# Fitting a minibinder to an exposed helix on a phage protein

A helix covered in valine and alanine gives a binder little to hold, because these small side chains offer limited surface and cannot form hydrogen bonds. That was the problem at this site on a phage protein, where such a helix lay beside a strand and a loop carrying aromatic, polar and acidic groups. Every structure here was computed, and every verdict on binding came from a prediction, with nothing measured.

The target sequence: MMTNMREEFEDRFPIPEGIEWRDTDYFPVQTDNVHVYVALAGVSARYTSMWKAWQASRAALRVELPDDGIEDCRRDWQNSCRDNFDTGYCYATDRITQALQQAGIEVK

The starting 84-residue minibinder: SVDIKEAKKIIKKLEKIAKRPKSPEQLKKAMKIALNQMVDFGLDKKEVEETIEAIEELPPSKFIPILKHFIKQLKKMVKKKENQ

Co-folded model of the target and the binder:
């Protein structure tokens, strides 16, 4: 499970050079130069932050996305049929998709 | 000259901190101690100062791996000096 999500993340945002996954996080590759190792630790910290945000976004998607994916019911937040009190709860998928796109998350 | 006995004492203290750190501040101090000890073994002092500045910008989540890396490098330097 975690490996599949991490593979997807890494496909979209390639691992920076000199950084590798170890156990539970990204770290610099081994080096004999302590200054280089610390500089790479900074790079890995930024990449780790991206990874954590990716995980948080994907976890929210699993909880909130409807199963059915009814495309004919898709509408944005602001169209005349989407006042959130409409009988078309199938529109929930469209709102979630739009929010994800605004957050920069690709919807598959 | 280089004091190998003192370096070994420092390494043991640093290993204890890395195994059971009490705070991010303790880890940061430990990393600085390790770097400064490496100057005695030939590491460039200007590079150490730059490395210390870089550590100040890092999140605490990276401190333990860095300290472990520093301990490993310091051990290599000590072993090299013992064999000369």
């Amino acid at each position: 499970m975690m490996t599949n999500m991490r593979e997807e993340f890494e496909d979209r945002f390639p691992i920076p050079e000199g950084i590798e996954w170890r156990d539970t996080d990204y770290f610099p590759v081994q080096t004999d130069n302590v200054h280089v190792y610390v500089a790479l630790a900074g790079v890995s910290a930024r990449y780790t932050s991206m990874w954590k945000a990716w995980q948080a976004s994907r976890a929210a998607l699993r909880v909130e996305l409807p199963d059915d994916g009814i495309e004919d019911c898709r509408r944005d937040w602001q169209n005349s049929c989407r006042d959130n009190f409409d009988t078309g709860y199938c529109y929930a998928t469209d709102r979630i998709t739009q929010a994800l796109q605004q957050a920069g998350i690709e919807v598959k | 000259s280089v004091d190998i006995k003192e370096a070994k004492k420092i390494i043991k203290k640093l290993e204890k901190i890395a195994k059971r750190p009490k705070s991010p501040e303790q880890l940061k101090k430990a990393m600085k101690i390790a770097l400064n000890q490496m100057v005695d073994f030939g590491l460039d002092k200007k590079e150490v100062e730059e490395t210390i500045e870089a550590i100040e910008e890092l999140p605490p989540s990276k401190f333990i791996p860095i300290l472990k890396h520093f301990i490993k490098q310091l051990k290599k330097m000590v072993k090299k000096k013992e064999n000369q």

The binder's second and third helices met target V34, H35 and V38, and a loop touched target A41 and A45. Its fourth helix ran across the site, with salt bridges to target D25 at one end and D32 at the other. Each step edited the template, meaning the best design up to that point. All edits refer to binder residues.

Step 1. V48→T + K62→M + K72→R gave a better predicted binder and became the template. K62 had made a salt bridge to target D25 and hydrogen bonds to target S44, T48 and the Y26 backbone. Methionine instead rested against target A41 and A45, a plausible match for a nonpolar chain, while binder L43 gained contact with target V34. The other edited residues only grazed the target, though no edit can be credited alone.

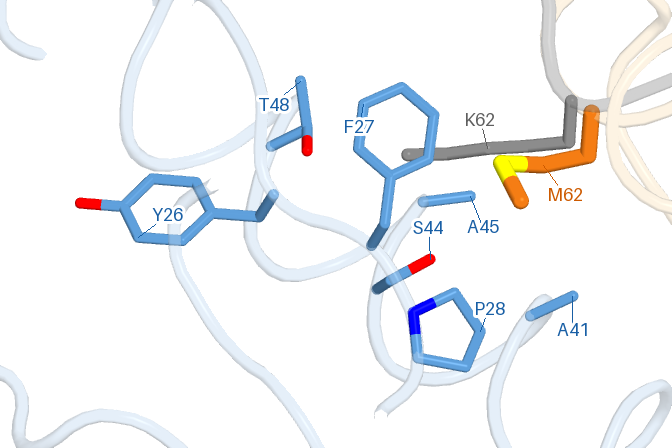
Binder K62→M near target F27, A41, S44 and A45, with the old side chain gray, the new one orange and target residues blue. Throughout, dashed lines are the polar contacts of just the one model drawn; the text counts only contacts that most of the models share.

Step 2. Q73→N was predicted to be neutral and was not kept. The shorter amide still touched target V34 but no longer D32, suggesting that the latter contact was dispensable.

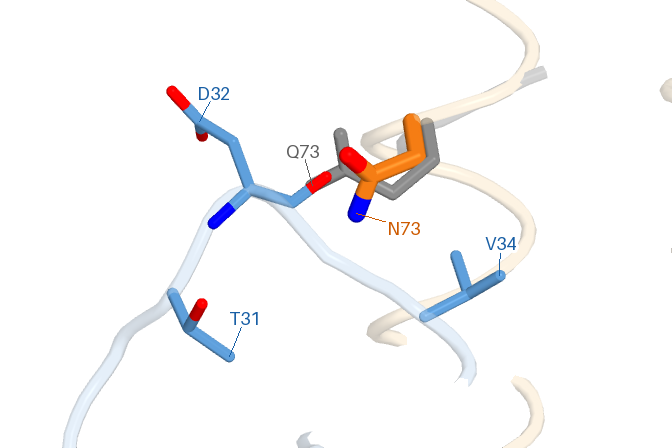
Binder Q73→N beside target T31, D32 and V34.

Step 3. H69→N was expected to enhance affinity, and it joined the template. Like histidine, asparagine touched target Y37 and hydrogen-bonded to the target's T31 backbone. It gave up target V34 but added a hydrogen bond to target Q30, while binder M62 gained contact with target F27 and P28. A compact amide, able to donate and accept hydrogen bonds, seemed well suited to this polar loop.

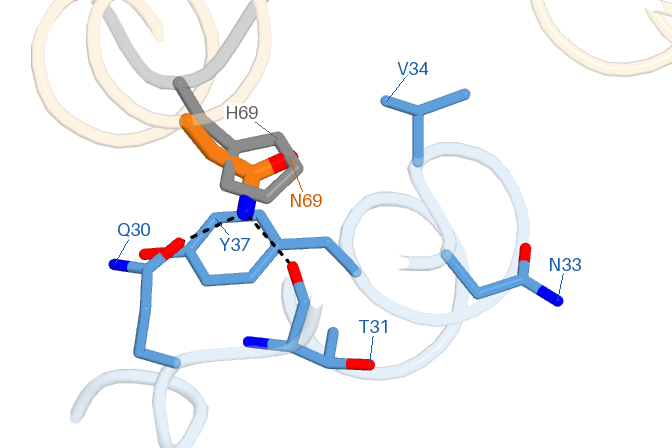
Binder H69→N among target Q30, T31, V34 and Y37.

Step 4. With L35→R, the design was predicted to bind worse, so leucine stayed. It had leaned on target V34, whereas arginine found no lasting partner, and binder L43 also lost target V34 and H35. A charged group was probably a poor replacement in the hydrophobic cluster around that valine.

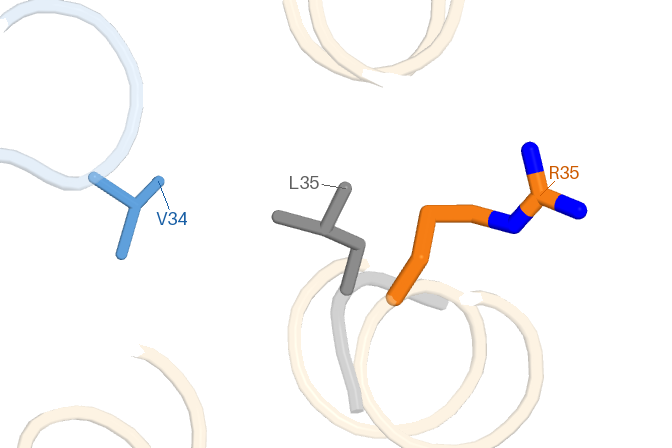
Binder L35→R near target V34.

Step 5. E47→N + T51→L + Q73→K produced a far poorer predicted binder and was discarded. In the template, E47 touched target H35, T51 hydrogen-bonded to it, and Q73 lay against target D32 and V34. Leucine lacks threonine's hydroxyl, which may have mattered, but the variant could not be placed reliably on the target, leaving the cause open.

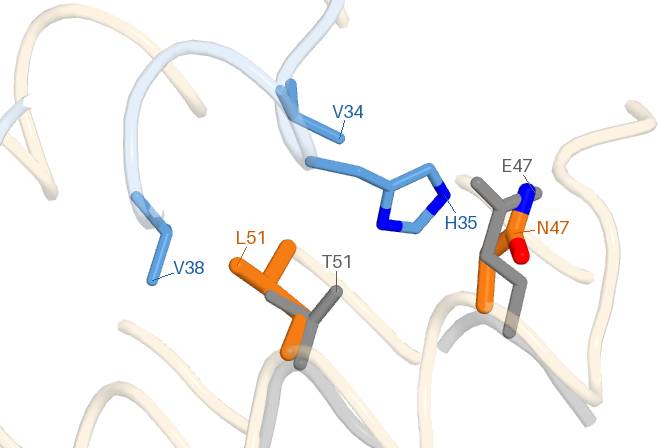
Binder T51→L and E47→N, laid onto the template's pose, near target V34, H35 and V38.

Step 6. L58→F was predicted to be deleterious and was dropped. Leucine had touched target A41, and the ring reached target V38 and G42 as well. The added contacts do not explain the decline, though a rigid ring may have fitted awkwardly here.

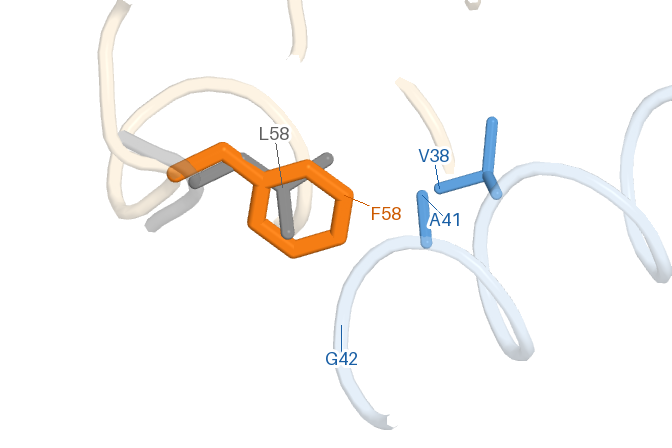
Binder L58→F beside target V38, A41 and G42.

Step 7. K28→L + M62→E + R72→K was expected to reduce affinity, so the template stood. Of methionine's target partners, F27, P28, A41 and A45, glutamate retained only A45. K72 merely brushed target Q30, and binder N69 lost its hydrogen bond there. Binder position 28 had no steady contact either way. Placing a carboxylate on a nonpolar patch was a likely cost.

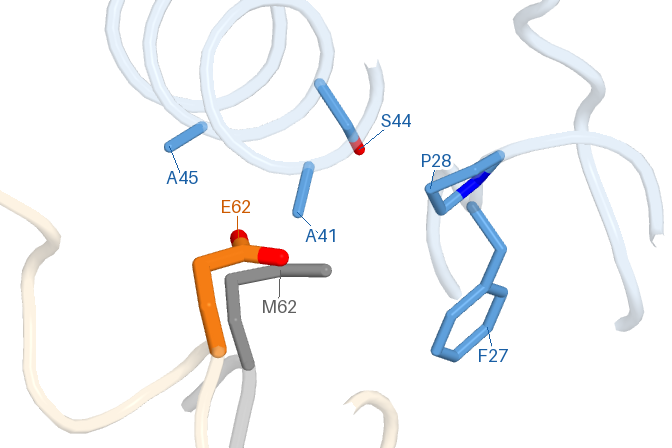
Binder M62→E near target F27, P28, A41 and A45.

Step 8. L43→T + M62→W + N69→V was predicted to be very harmful and was rejected. Threonine lost leucine's contacts with target V34 and H35, and valine could not supply the hydrogen bonds to target Q30 and T31. Tryptophan covered much of methionine's patch, exchanging target A45 for S44. Several losses may have added up.

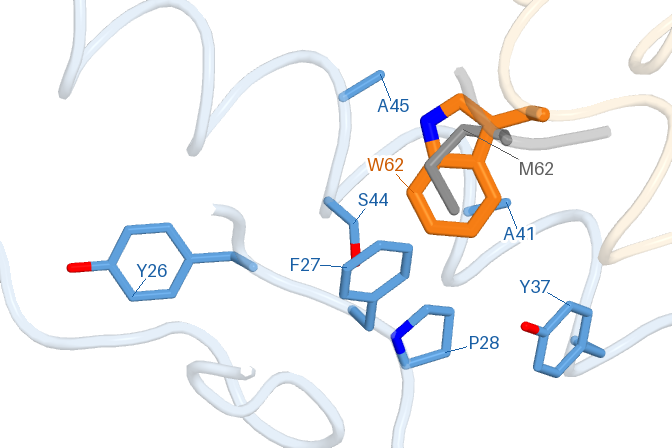
Binder M62→W among target F27, P28, A41 and S44.

Step 9. K29→E was predicted to be harmless, but was not adopted. Neither side chain made steady contact with the target, which probably explains why reversing the charge mattered so little.

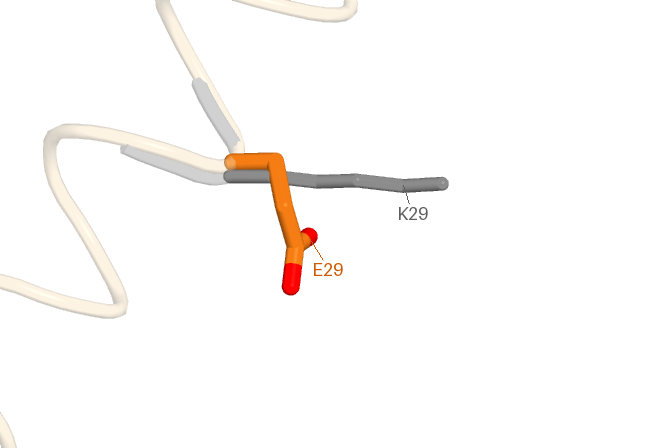
Binder K29→E, with no target residue close enough to be drawn.

Step 10. L58→N + S61→R + K76→N left predicted binding about the same, and the template unchanged. N58 kept target A41 and hydrogen-bonded to the target's G42 backbone. Where serine had made only glancing contact, R61 formed a salt bridge with target D25 and hydrogen bonds to target S49 and the A45 backbone. However, N76 lost the salt bridge to target D32. Gains and losses may have cancelled, especially since polar groups must shed water to pair up.

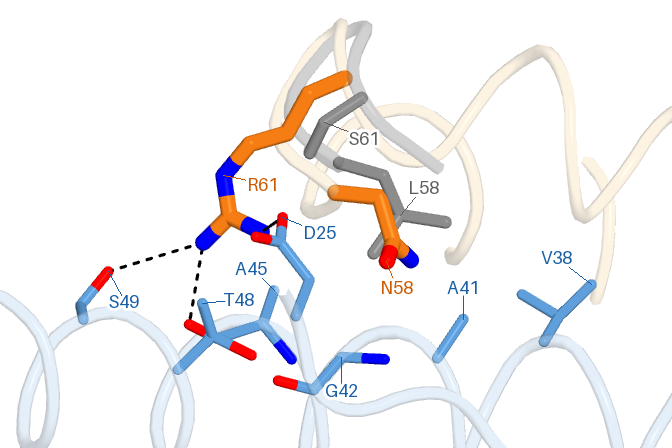
Binder S61→R and L58→N near target D25, G42, A45 and S49.

Step 11. K29→R + N69→H + R72→K made a poorer predicted binder and was set aside. Restoring histidine removed the hydrogen bond to target Q30, and binder M62 again lacked target F27 and P28. Neither R29 nor K72 held a steady contact. This mirrored step 3, making position 69 the likeliest cause.

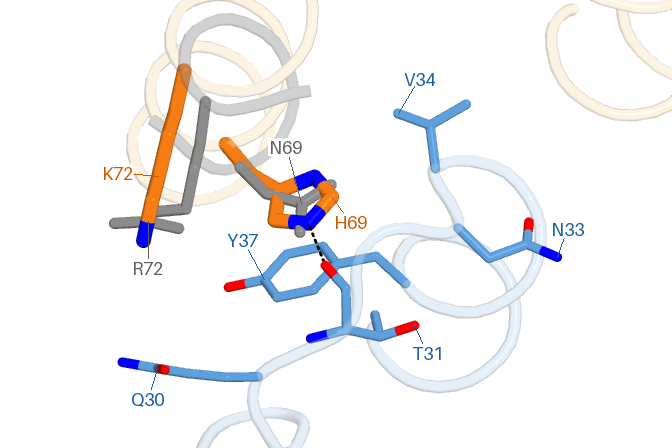
Binder N69→H and R72→K beside target Q30, T31 and Y37.

Step 12. N69→E alone was predicted to be harmful, so asparagine remained. Glutamate still touched target Y37 but lost the hydrogen bonds to target Q30 and T31. Binder R72 picked up the T31 backbone, evidently without making up the difference. A longer side chain with no hydrogen bond donor seemed unable to replace the amide.

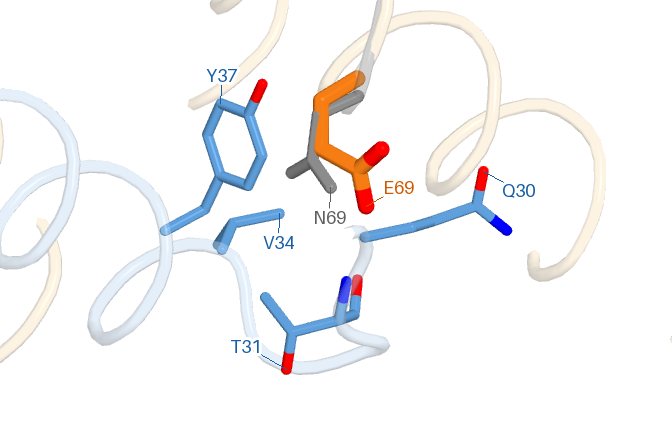
Binder N69→E near target Q30, T31 and Y37.

Step 13. The N69→L + R72→K + Q73→N variant was predicted to bind worse and was not retained. Leucine, close to asparagine in size, lay against target V34 and Y37 without hydrogen-bonding to the loop, and binder I66 shifted from target A41 to V38. K72 gained a salt bridge to target D32 and N73 a hydrogen bond to its backbone, but these apparently could not compensate.

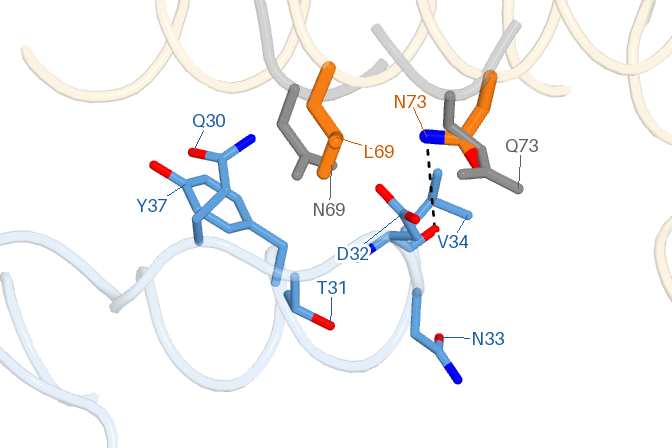
Binder N69→L and Q73→N among target Q30, D32, V34 and Y37.

Step 14. R20→H + K29→R + F70→L was expected to reduce affinity and was dropped. Binder positions 20 and 29 had no steady contacts before or after. F70 had spanned target V34 and V38, whereas leucine reached only V34. Although binder I66 gained that V38 contact, losing the ring was the most plausible cost.

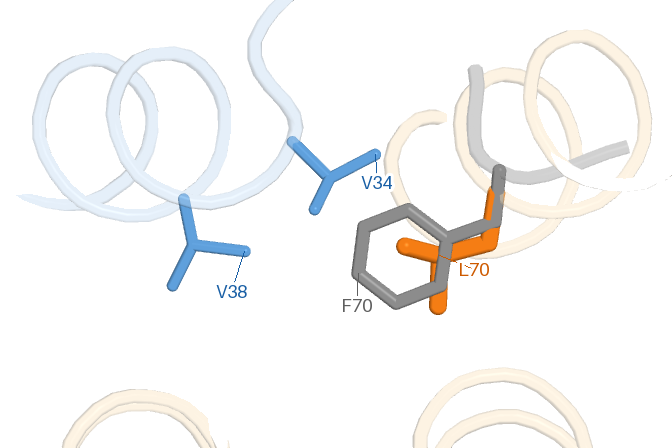
Binder F70→L beside target V34 and V38.

Step 15. L35→I + I66→R + N69→Q was predicted to be strongly deleterious and was rejected. No dependable pose emerged, so the new contacts were unknown. The original residues had met target V34, Y37, A41 and the polar loop. Putting a long, charged arginine where I66 had nestled against target Y37 and A41 was one possible cause.

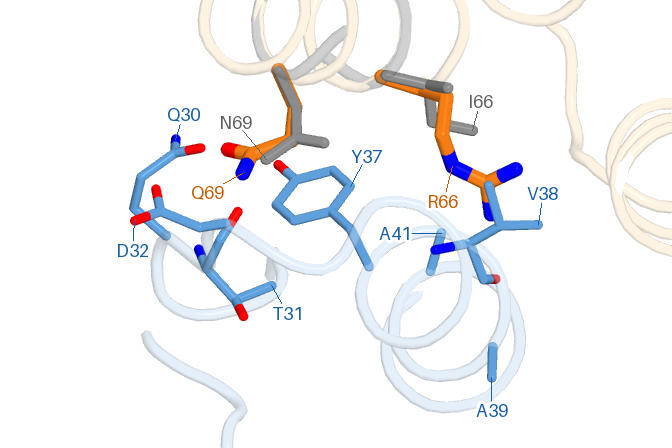
Binder N69→Q and I66→R, laid onto the template's pose, near target Q30, Y37 and A41.

Step 16. E50→A + R72→K + Q73→N was predicted to be neutral and was not carried forward. Binder position 50 remained without a steady partner, K72 only skimmed target Q30, and N73 added a hydrogen bond to the target's T31 backbone. Tolerance of the last two edits here pointed toward N69→L as the problem in step 13.

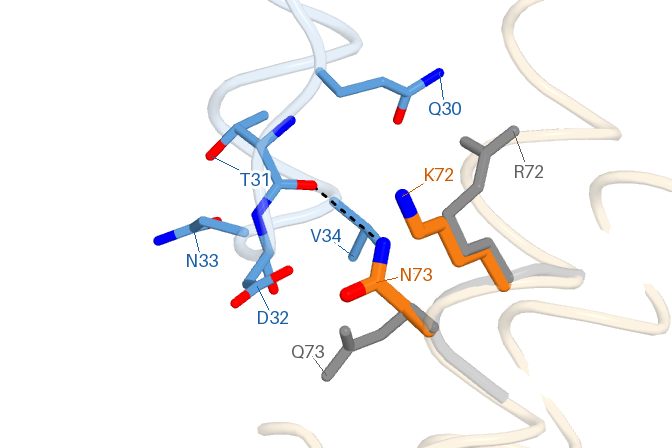
Binder Q73→N and R72→K near target Q30, T31 and D32.

Step 17. With I66→T + N69→F + Q73→N, the design was predicted to bind far worse, and the template stood. F69 spread over target T31, N33, V34 and Y37 but made no hydrogen bonds. T66 and binder L58 both lost target A41, and binder I55 lost target V38. A larger residue at 69 and a smaller, polar one at 66 may have unsettled packing along the helix.

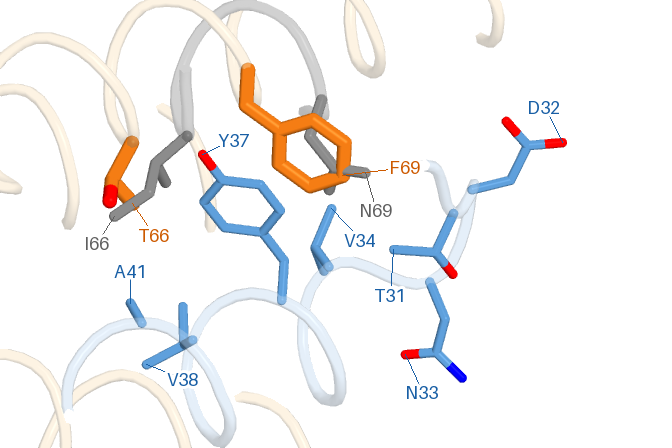
Binder N69→F and I66→T among target T31, V34, Y37 and A41.

Step 18. E47→N was predicted to be harmless, with no gain to justify keeping it. Asparagine touched target H35 as glutamate had, so the charge seemed unnecessary. The large decline in step 5 therefore probably arose from T51→L, Q73→K or the combination of edits.

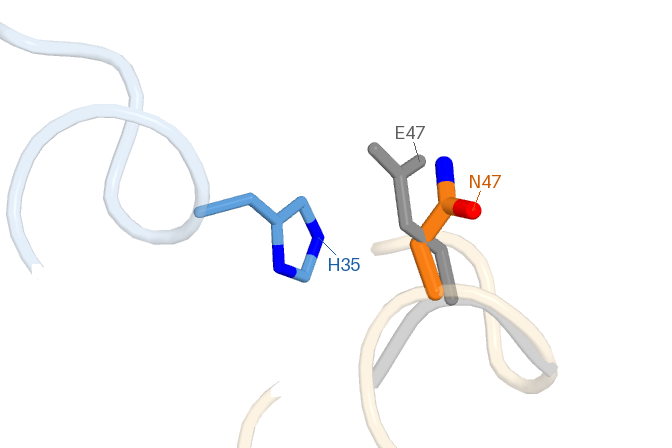
Binder E47→N beside target H35.

Step 19. E47→Y + I55→F + P59→L was expected to reduce affinity sharply and was discarded. The positions kept their respective target partners, H35, V38 and A45, while L59 added target T48 and binder Q73 hydrogen-bonded to target D32. These contacts do not account for the result, although three enlarged side chains may have strained the fit.

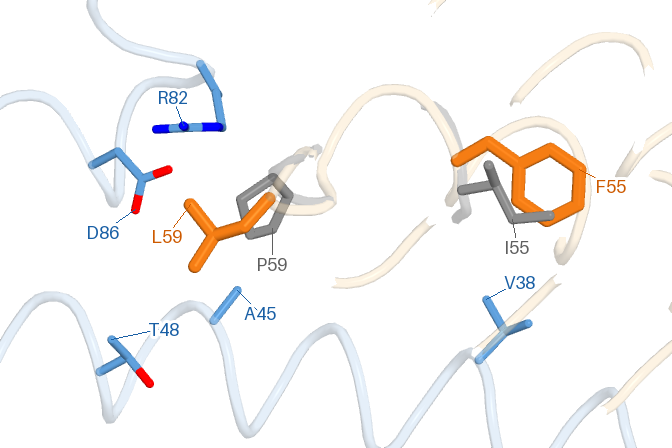
Binder P59→L and I55→F near target V38, A45 and T48, with the old binder laid onto the new pose.

The best design was the template from step 3, carrying V48→T + K62→M + H69→N + K72→R. It was a far better predicted binder than the start, with a confidently modelled interface.

Its sequence: SVDIKEAKKIIKKLEKIAKRPKSPEQLKKAMKIALNQMVDFGLDKKETEETIEAIEELPPSMFIPILKNFIRQLKKMVKKKENQ

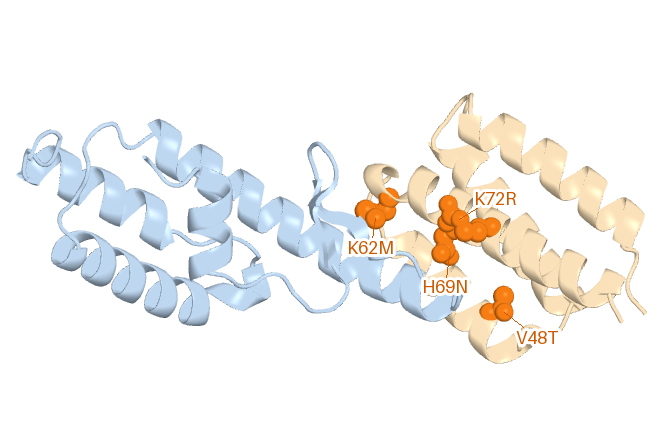
The final complex, with the target pale blue, the binder pale orange and side chains that differ from the start as orange spheres.

The predictions favored hydrophobic cover for the target helix, paired with a small polar anchor at the loop. Binder L35, M38, L43 and F70 surrounded target V34, while I55 and F70 covered target V38, and L58 and I66 met target A41. A flexible, nonpolar methionine at binder position 62 linked the target's alanines to its F27 and P28, though it was never tested alone. The clearest preference was for asparagine at binder position 69, hydrogen-bonded to target Q30 and the T31 backbone. Binder T51 and K76 supplied further polar links to target H35 and D32.

Binder positions 47 and 73 tolerated asparagine, and position 29 tolerated a charge reversal. The predictions disfavored arginine at binder position 35, phenylalanine at 58 and every design that replaced N69. Combined edits also suggested avoiding charge at 62 or 66, shrinking F70, or adding several bulky side chains along the target helix, even when they made extra contacts.